Side-chain recognition between a nanobody and a Rieske domain

The binder covers a surface of short strands and loops on a Rieske domain-containing protein from Myxococcia, where leucine and proline side chains lie among exposed backbone groups and acidic residues. The binder is a 116-residue nanobody with three binding loops, CDR1 to CDR3. Every structure and binding outcome here comes from computation, and none is measured.

Target sequence: MSTTTRLKIANYLDIPEGTTLPFEHPSLKRPLLLCRVDGEIYCIEDNCSHRVFPLRDGDLEGFQLRCPLHGATFDVRTGEATGFPAYRAIKTFPLHIDEDHDIFVDIETDPEPGRISIGNL

Starting nanobody: EVQLVESGGGLVQAGGSLRLFCAASGFTVSSYYIAWLRQAPGKRREWVALIKTNGKTYYADSVKDRFTISRDNAKNTVSLQMNSLKPEDTAIYFCARNGNGTFDLWGQGTQVTVSS

The predicted pose of the binder on its target:
């Protein structure tokens, strides 16, 4: 059987506008990336779908995040690939933000540690 | 021991300038994202500026074009130059390190008071 685990990943007040912050946790197979654009927070997997590579140091212009390795781009709202050489979307994660501005993500976990399923990855 | 220590706060007239310093010990500042945040009495903490490991900088809209974050790797410090100060900038200013997706190390803060 599997369970859903809610992780506190950041506080909204700590996320600078127009940039990204990575989040790593032992229960996650790959790091997550929080993106703040126009006051809204989006969460994607911190991994370029063109090549396994972190997106955390990529340039964020509007909703477009550019992978630093080969320049593939993605829409942080949907995860869709928007620029060559990527053609495959990256995984996105719905967030819950509470009254204290703490941001949470729900992940499905395997009963055994280290076997984490996160969306369509 | 791993720590951050802020300094350079004080009282300044509106329109004036201050430079804050954040000294790190026990780790190398260039290996982490370093941010300045501030909290005014009775208000929620807000971020002010961020410098990433690659040297790129980011600012809150309220301080853009007035504040400059910079890093001195030789001195292992991060600084915040604050120009054209307004009474609304009055707050305790903290520097913080982003280590593992979260800000896991905070300084004790330094007070900045801007009088009208």
């Amino acid at each position: 059987m599997s369970t859903t685990t809610r992780l506190k990943i950041a506080n909204y007040l700590d996320i600078p506008e127009g940039t990204t912050l990575p989040f790593e946790h032992p229960s996650l197979k790959r790091p997550l990336l929080l993106c703040r654009v126009d006051g809204e927070i989006y969460c994607i997997e911190d991994n370029c779908s063109h090549r396994v590579f972190p997106l955390r140091d990529g340039d964020l212009e509007g909703f477009q995040l550019r992978c630093p390795l080969h320049g593939a781009t993605f829409d942080v709202r949907t995860g869709e690939a928007t620029g060559f050489p990527a053609y495959r979307a990256i995984k996105t994660f719905p967030l819950h933000i509470d009254e204290d501005h703490d941001i949470f993500v729900d992940i499905e976990t395997d009963p055994e540690p280290g076997r984490i399923s996160i969306g369509n990855l | 021991e791993v720590q951050l220590v802020e300094s350079g706060g004080g009282l300044v007239q509106a329109g004036g300038s201050l430079r804050l310093f954040c000294a790190a010990s026990g780790f190398t500042v260039s290996s982490y994202y370093i941010a300045w945040l501030r909290q005014a009495p009775g208000k929620r903490r807000e971020w002010v500026a961020l410098i990433k490991t690659n040297g790129k900088t980011y600012y809150a809209d309220s301080v853009k074009d007035r504040f400059t974050i910079s890093r001195d790797n030789a001195k292992n410090t991060v600084s915040l130059q604050m120009n054209s100060l307004k009474p609304e900038d009055t707050a305790i200013y903290f520097c913080a390190r982003n280590g593992n997706g979260t800000f896991d190390l905070w300084g004790q803060g330094t007070q900045v008071t801007v009088s009208s």

Numbering runs sequentially along each chain and follows no antibody scheme. All substitutions are in the binder. Each candidate is made from, and compared with, the parent sequence, meaning the best design up to that point.

1. Glutamate in place of Tyr33, arginine in place of Asn98 and phenylalanine in place of Asn100 are together predicted to harm binding. In the parent, Tyr33 of CDR1 rests on target Leu21 and hydrogen-bonds to target Asp57 and the Arg56 backbone, while both CDR3 asparagines only graze the surface. The candidate has no reliable modelled placement, and no single substitution can be blamed.

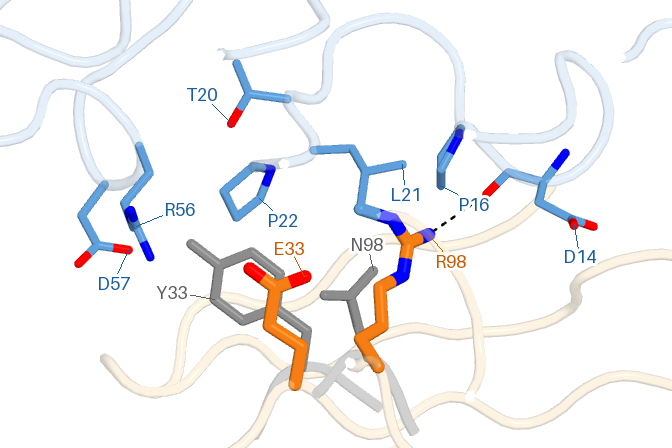
Glutamate at 33 and arginine at 98 near target Leu21, Arg56 and Asp57, with old side chains gray, new ones orange and target residues blue. Each close-up shows one of several predicted models, with close polar atoms joined by dashes; only those that persist from model to model count as bonds in the text.

2. The candidate with aspartate in place of Asn100 performs worse than the parent in prediction. The asparagine lightly touches target Pro22, Phe23 and Glu24. The new complex is too uncertain to describe, but aspartate adds negative charge and removes a hydrogen-bond donor, which plausibly suits the neighborhood of target Glu24 poorly.

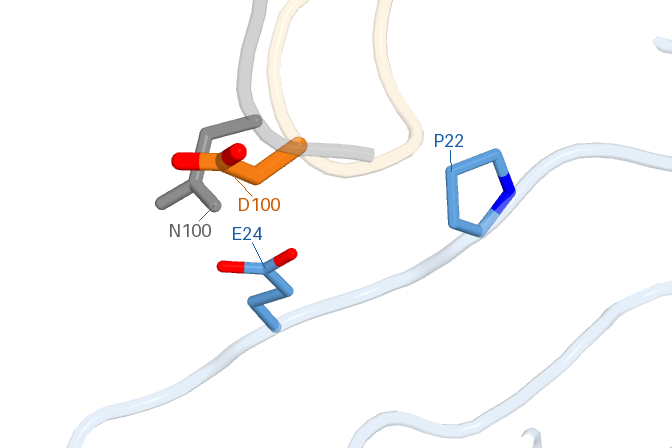
Aspartate in place of Asn100, with target Pro22 and Glu24.

3. With leucine in place of Lys52, computed binding is judged far worse. This CDR2 lysine hydrogen-bonds to target Thr19 and Thr20 and to the backbone of Thr20 and Arg56. Leucine's side chain can make no such bonds, which probably explains why no dependable binding geometry emerges.

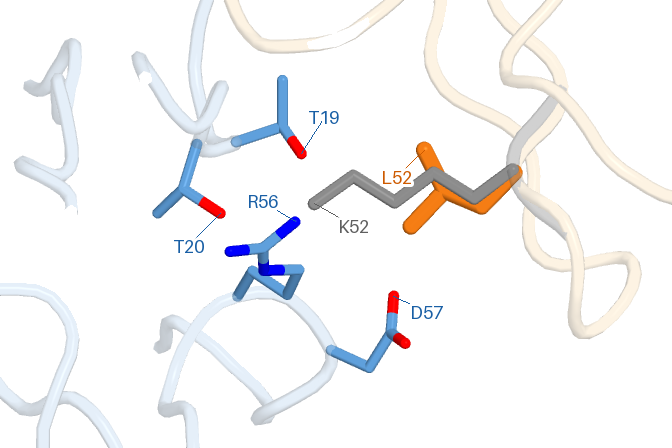
Leucine in place of Lys52, overlaid on the parent's pose, with target Thr19, Thr20 and Arg56.

4. When histidine goes in place of Tyr33, arginine in place of Asn54 and leucine in place of Phe103, predicted affinity falls sharply. The substitutions alter Tyr33's packing and hydrogen-bonding ring, a faint CDR2 contact with target Asp57, and CDR3 packing against target Asp14. Their effects cannot be separated, and the candidate's position on the target is unresolved.

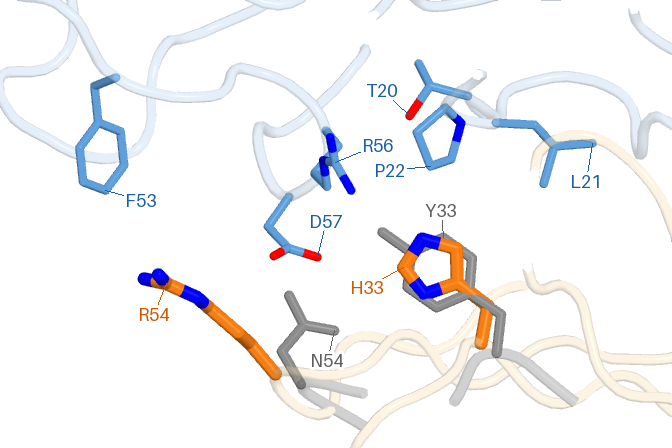
Histidine at 33 and arginine at 54, with target Leu21, Arg56 and Asp57.

5. Histidine in place of Asn98, phenylalanine in place of Thr102 and leucine in place of Phe103 are together predicted to benefit binding. His98 packs against target Leu21, which asparagine only brushed. Phe102 lies across target Lys8, Ile9 and Ala10, where threonine scarcely reached Ile9, and Leu103 keeps the contact with target Asp14. The broader packing seems to outweigh hydrogen bonds lost from Tyr33 to the target Arg56 backbone and from Lys52 to target Thr19. This candidate becomes the parent.

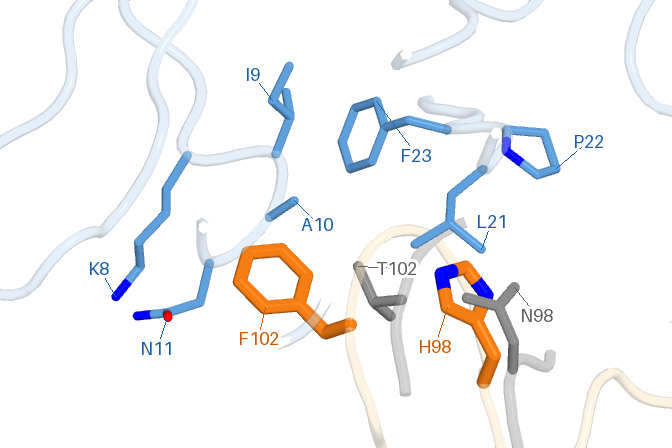
Phenylalanine at 102 and histidine at 98, with target Lys8, Ile9, Ala10 and Leu21.

6. The candidate with asparagine in place of Lys56, methionine in place of Gly101 and glutamate in place of Phe102 is predicted to perform far worse than the parent. Met101 keeps the backbone hydrogen bond to target Pro22 and adds packing that includes target Ile9, Phe23 and Leu34. However, Asn56 gives up the salt bridge to target Asp59, and Glu102 finds no stable contact. Those losses may overwhelm whatever methionine offers.

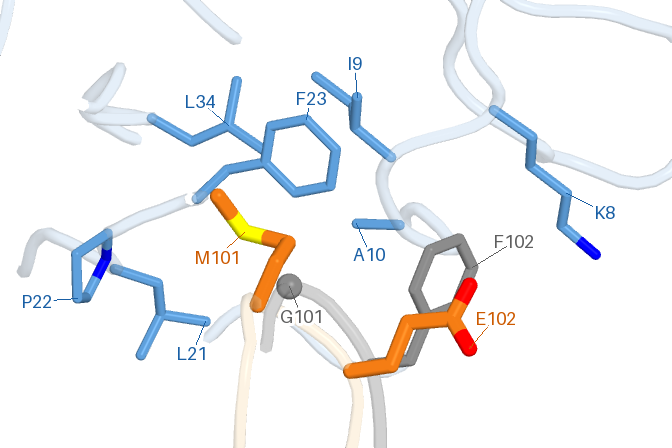
Methionine at 101 and glutamate at 102, with target Ile9, Ala10, Phe23 and Leu34.

7. With phenylalanine in place of His98, modelled binding is judged better. The new ring still packs on target Leu21 and also meets target Asp14, while Lys52 regains its hydrogen bond to target Thr19. A slightly larger ring probably fills this space more fully in this parent. The substitution is carried forward.

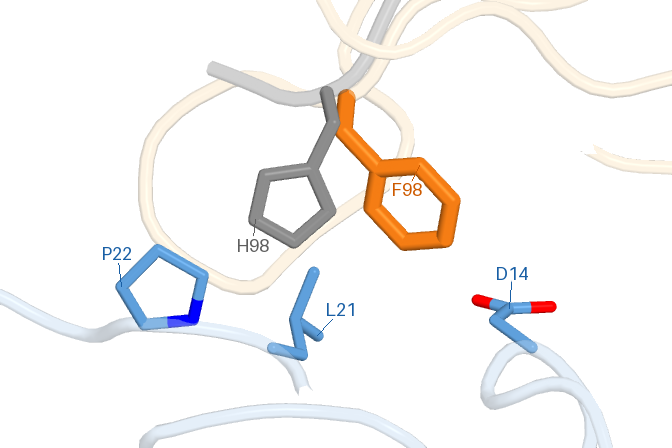
Phenylalanine in place of His98, with target Asp14, Leu21 and Pro22.

8. Putting histidine in place of Tyr58, methionine in place of Phe98 and arginine in place of Gly101 lowers expected affinity steeply. In the parent, Tyr58 of CDR2 covers target Gly18 and Thr19, Phe98 spans target Asp14 and Leu21, and Gly101 skims the surface around target Ile9 and Phe23. Lost packing or crowding by arginine could be responsible, but no trustworthy complex is available to decide.

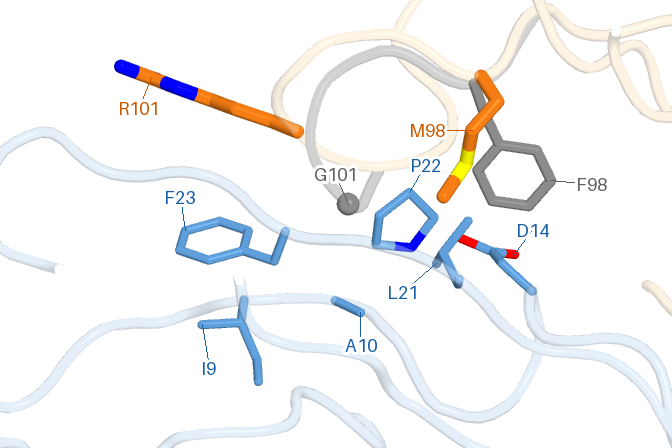
Arginine at 101 and methionine at 98, overlaid on the parent's pose, with target Ile9, Asp14, Leu21 and Phe23.

9. Asparagine in place of Tyr58 is predicted to be harmful to binding. It exchanges ring packing on target Gly18 and Thr19 for hydrogen bonds to the Gly18 backbone and to Thr19. Polar groups must give up water to form such bonds, so their net gain may be too small to replace the surface that tyrosine buries.

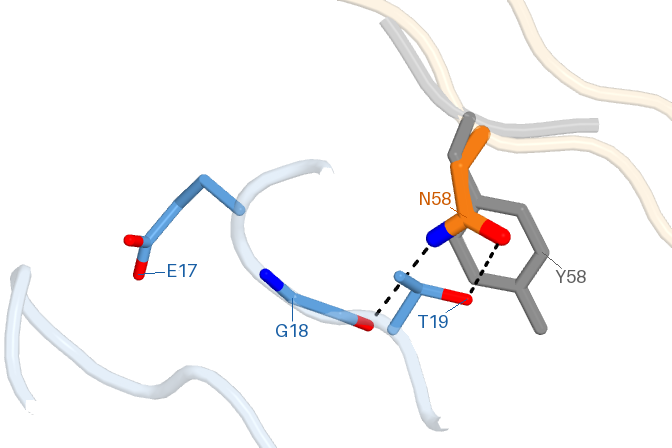
Asparagine in place of Tyr58, with target Gly18 and Thr19.

10. The candidate with asparagine in place of Phe102 performs far worse than the parent in the calculation. Phenylalanine covers the target strand from Lys8 to Asn11, whereas asparagine only grazes part of it. Tyr33 gains a hydrogen bond to target Asp57, evidently without compensating. Because this substitution stands alone, it suggests that the ring at 102 matters in itself.

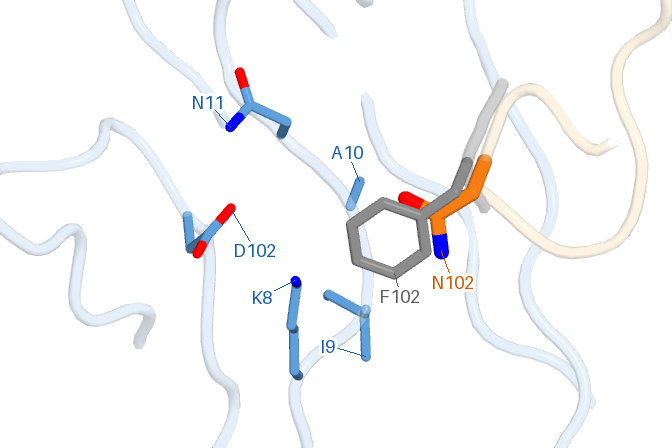
Asparagine in place of Phe102, with target Lys8, Ile9, Ala10 and Asn11.

11. With phenylalanine in place of Val29, methionine in place of Ile34 and histidine in place of Phe98, predicted binding is judged better. His98 packs on target Leu21 and hydrogen-bonds to the target Asp14 backbone. Framework Trp47 gains a hydrogen bond to the target Leu13 backbone and packing on Asp14 and Ile15, though Lys52 loses target Thr19. Neither CDR1 position holds a steady target contact before or after, so any effect there is presumably indirect. Histidine fared worse than phenylalanine in candidate 7's comparison and cannot be credited alone. All three substitutions enter the parent sequence.

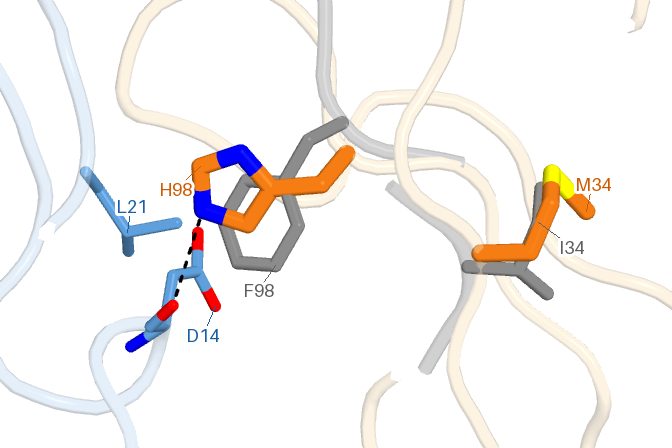
Histidine at 98 and methionine at 34, with target Asp14 and Leu21.

12. When isoleucine goes in place of Leu50, lysine in place of Tyr58 and isoleucine in place of Phe102, computed affinity drops greatly. Ile50 retains the contact with target Pro16. Lys58 packs on and hydrogen-bonds to target Gly18 but leaves Thr19. Ile102 covers only target Ala10, and Gly101 loses the backbone hydrogen bond it makes to target Asn11 in the parent. Reduced coverage at 58 and 102 is a likely cause.

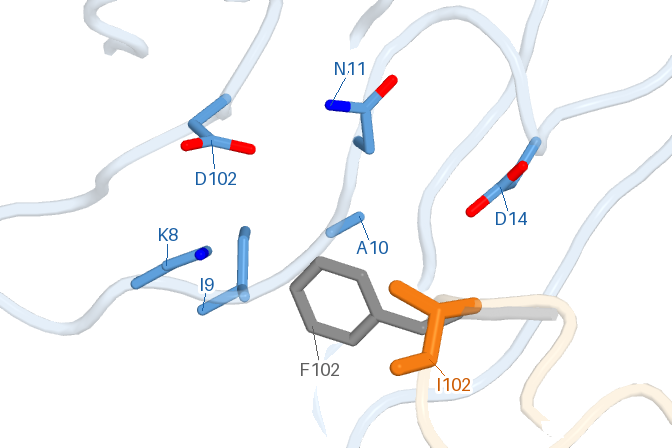
Isoleucine in place of Phe102, with the target strand from Lys8 to Asn11.

13. For binding to the target, serine in place of Phe102 is predicted to be detrimental. Serine abandons the target strand from Lys8 to Asn11 and only brushes target Asp14. Gly101's bond to target Asn11 disappears too, suggesting that the ring helps hold the neighboring backbone in position.

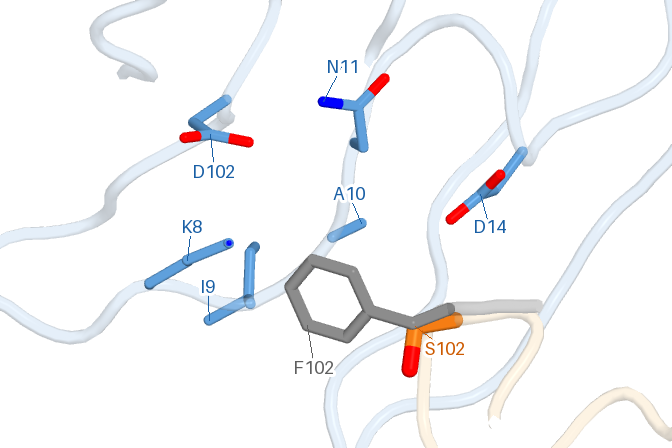
Serine in place of Phe102, with target Lys8 to Asn11 and Asp14.

14. The candidate with aspartate in place of Tyr33 is expected to perform far worse than the parent. Tyrosine here packs on target Leu21 and Pro22, while aspartate makes no lasting contact. Trp47, Lys52 and Lys56 lose hydrogen bonds to target Leu13, Thr20 and Asp57, respectively. New bonds from binder Arg44 to target His101 and binder Gly101 to target Pro22 do not make up for this. A short, charged side chain appears ill suited to this nonpolar patch.

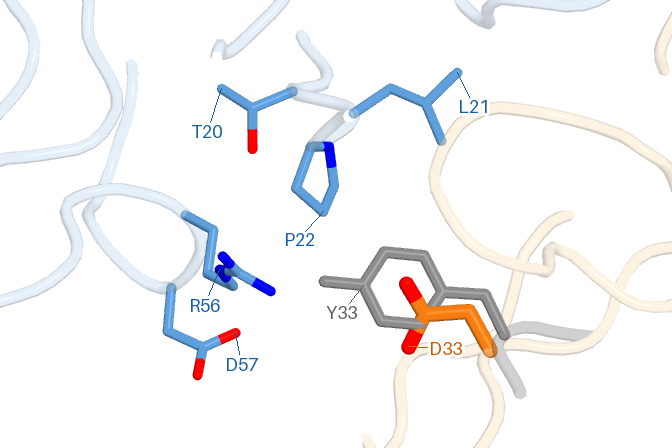
Aspartate in place of Tyr33, with target Leu21, Pro22 and Asp57.

15. With aspartate in place of Tyr33, tyrosine in place of Asn54 and leucine in place of Phe102, modelled binding is judged much poorer. Two packing rings are removed, along with the amide that now hydrogen-bonds to target Asp57, and the complex cannot be placed reliably. Asp33 alone already carries a large predicted penalty, so little can be learned about the other substitutions.

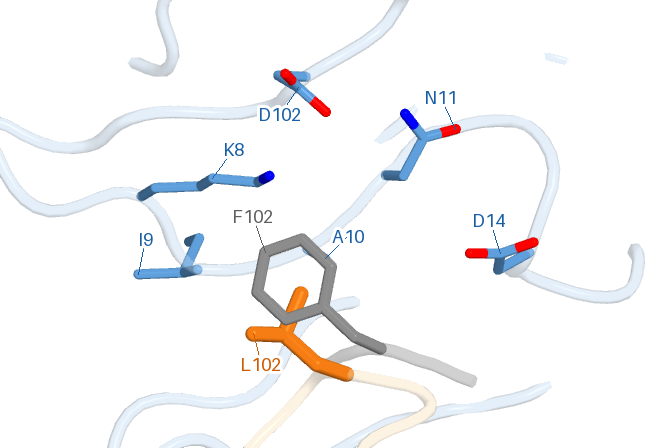
Leucine in place of Phe102, with target Lys8, Ile9, Ala10 and Asn11.

16. Putting glutamine in place of Lys52 makes predicted affinity fall steeply. The lysine's hydrogen bonds to target Thr20 and Arg56 give way to glancing contacts. Lys56 also loses its bond to the target Asp57 backbone, and Gly101 its bond to target Asn11. Since neither leucine nor polar glutamine serves here, the site probably needs lysine's reach and charged amino group.

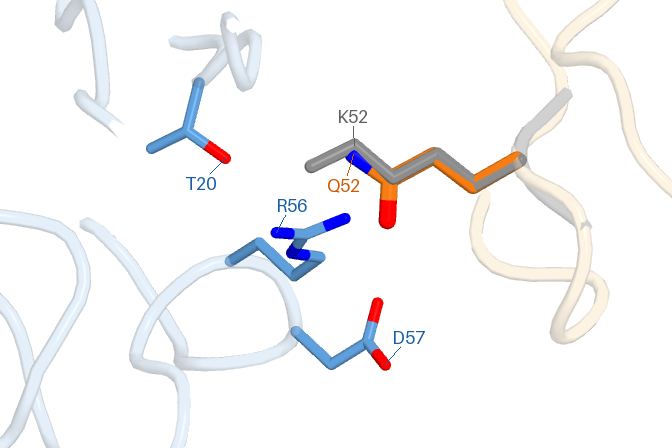
Glutamine in place of Lys52, with target Thr20, Arg56 and Asp57.

17. Asparagine in place of Tyr33, aspartate in place of Asn54 and lysine in place of Tyr58 are together predicted to be very harmful. The rings covering target Leu21, Pro22, Gly18 and Thr19 are gone, and a negative charge replaces the partner of target Asp57. Lost packing and repulsion are both plausible, although the uncertain geometry confirms neither.

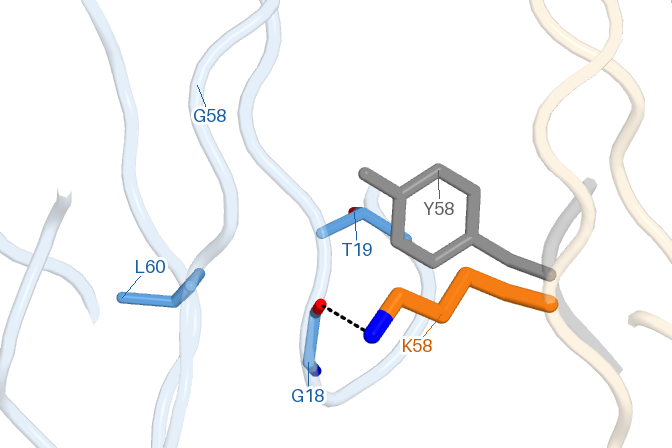
Lysine in place of Tyr58, with target Gly18 and Thr19.

18. The candidate with valine in place of His98, aspartate in place of Asn100 and leucine in place of Gly101 performs far worse than the parent in prediction. In the parent, these residues hydrogen-bond to the backbone of target Asp14, Glu24 and Asn11, respectively, while His98 packs on target Leu21 and Asn100 on target Phe23. No convincing arrangement is found for the candidate. Asp100 was unfavorable alone in candidate 2 and may contribute again.

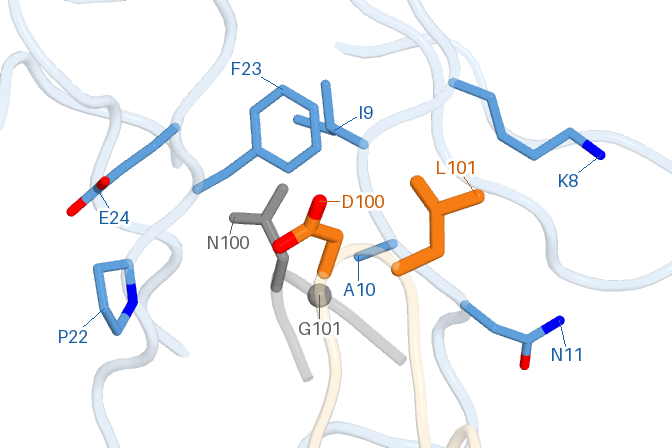
Leucine at 101 and aspartate at 100, overlaid on the parent's pose, with target Asn11, Phe23 and Glu24.

The best design overall is candidate 11, which differs from the start at Phe29, Met34, His98, Phe102 and Leu103. It is predicted to bind far better than the starting nanobody, and its modelled interface carries moderate confidence.

Final nanobody: EVQLVESGGGLVQAGGSLRLFCAASGFTFSSYYMAWLRQAPGKRREWVALIKTNGKTYYADSVKDRFTISRDNAKNTVSLQMNSLKPEDTAIYFCARHGNGFLDLWGQGTQVTVSS

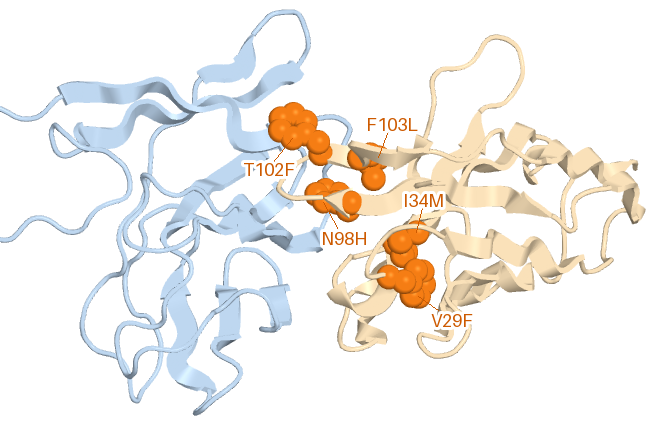
The whole final complex, with the target pale blue, the binder pale orange and side chains that differ from the start as orange spheres.

The predictions favor a binder that combines aromatic coverage with well-placed hydrogen-bond donors. Single substitutions support Phe102 over the target strand from Lys8 to Asn11, Tyr33 on target Leu21 and Pro22, Tyr58 over target Gly18 and Thr19, and Lys52 reaching target Thr20 and the Arg56 backbone. Position 98 is best served by a ring against target Leu21, with histidine or phenylalanine each succeeding in a different setting.

Less directly tested support comes from Trp47, Leu50 and Leu103 along the target loop from Leu13 to Pro16, from Asn54 and Lys56 facing target Asp57 and Asp59, and from Gly101 bonding to target Asn11. The predictions disfavor small polar replacements for the rings at 33, 58 and 102, leucine or glutamine at 52, and aspartate in place of Asn100 beside target Glu24.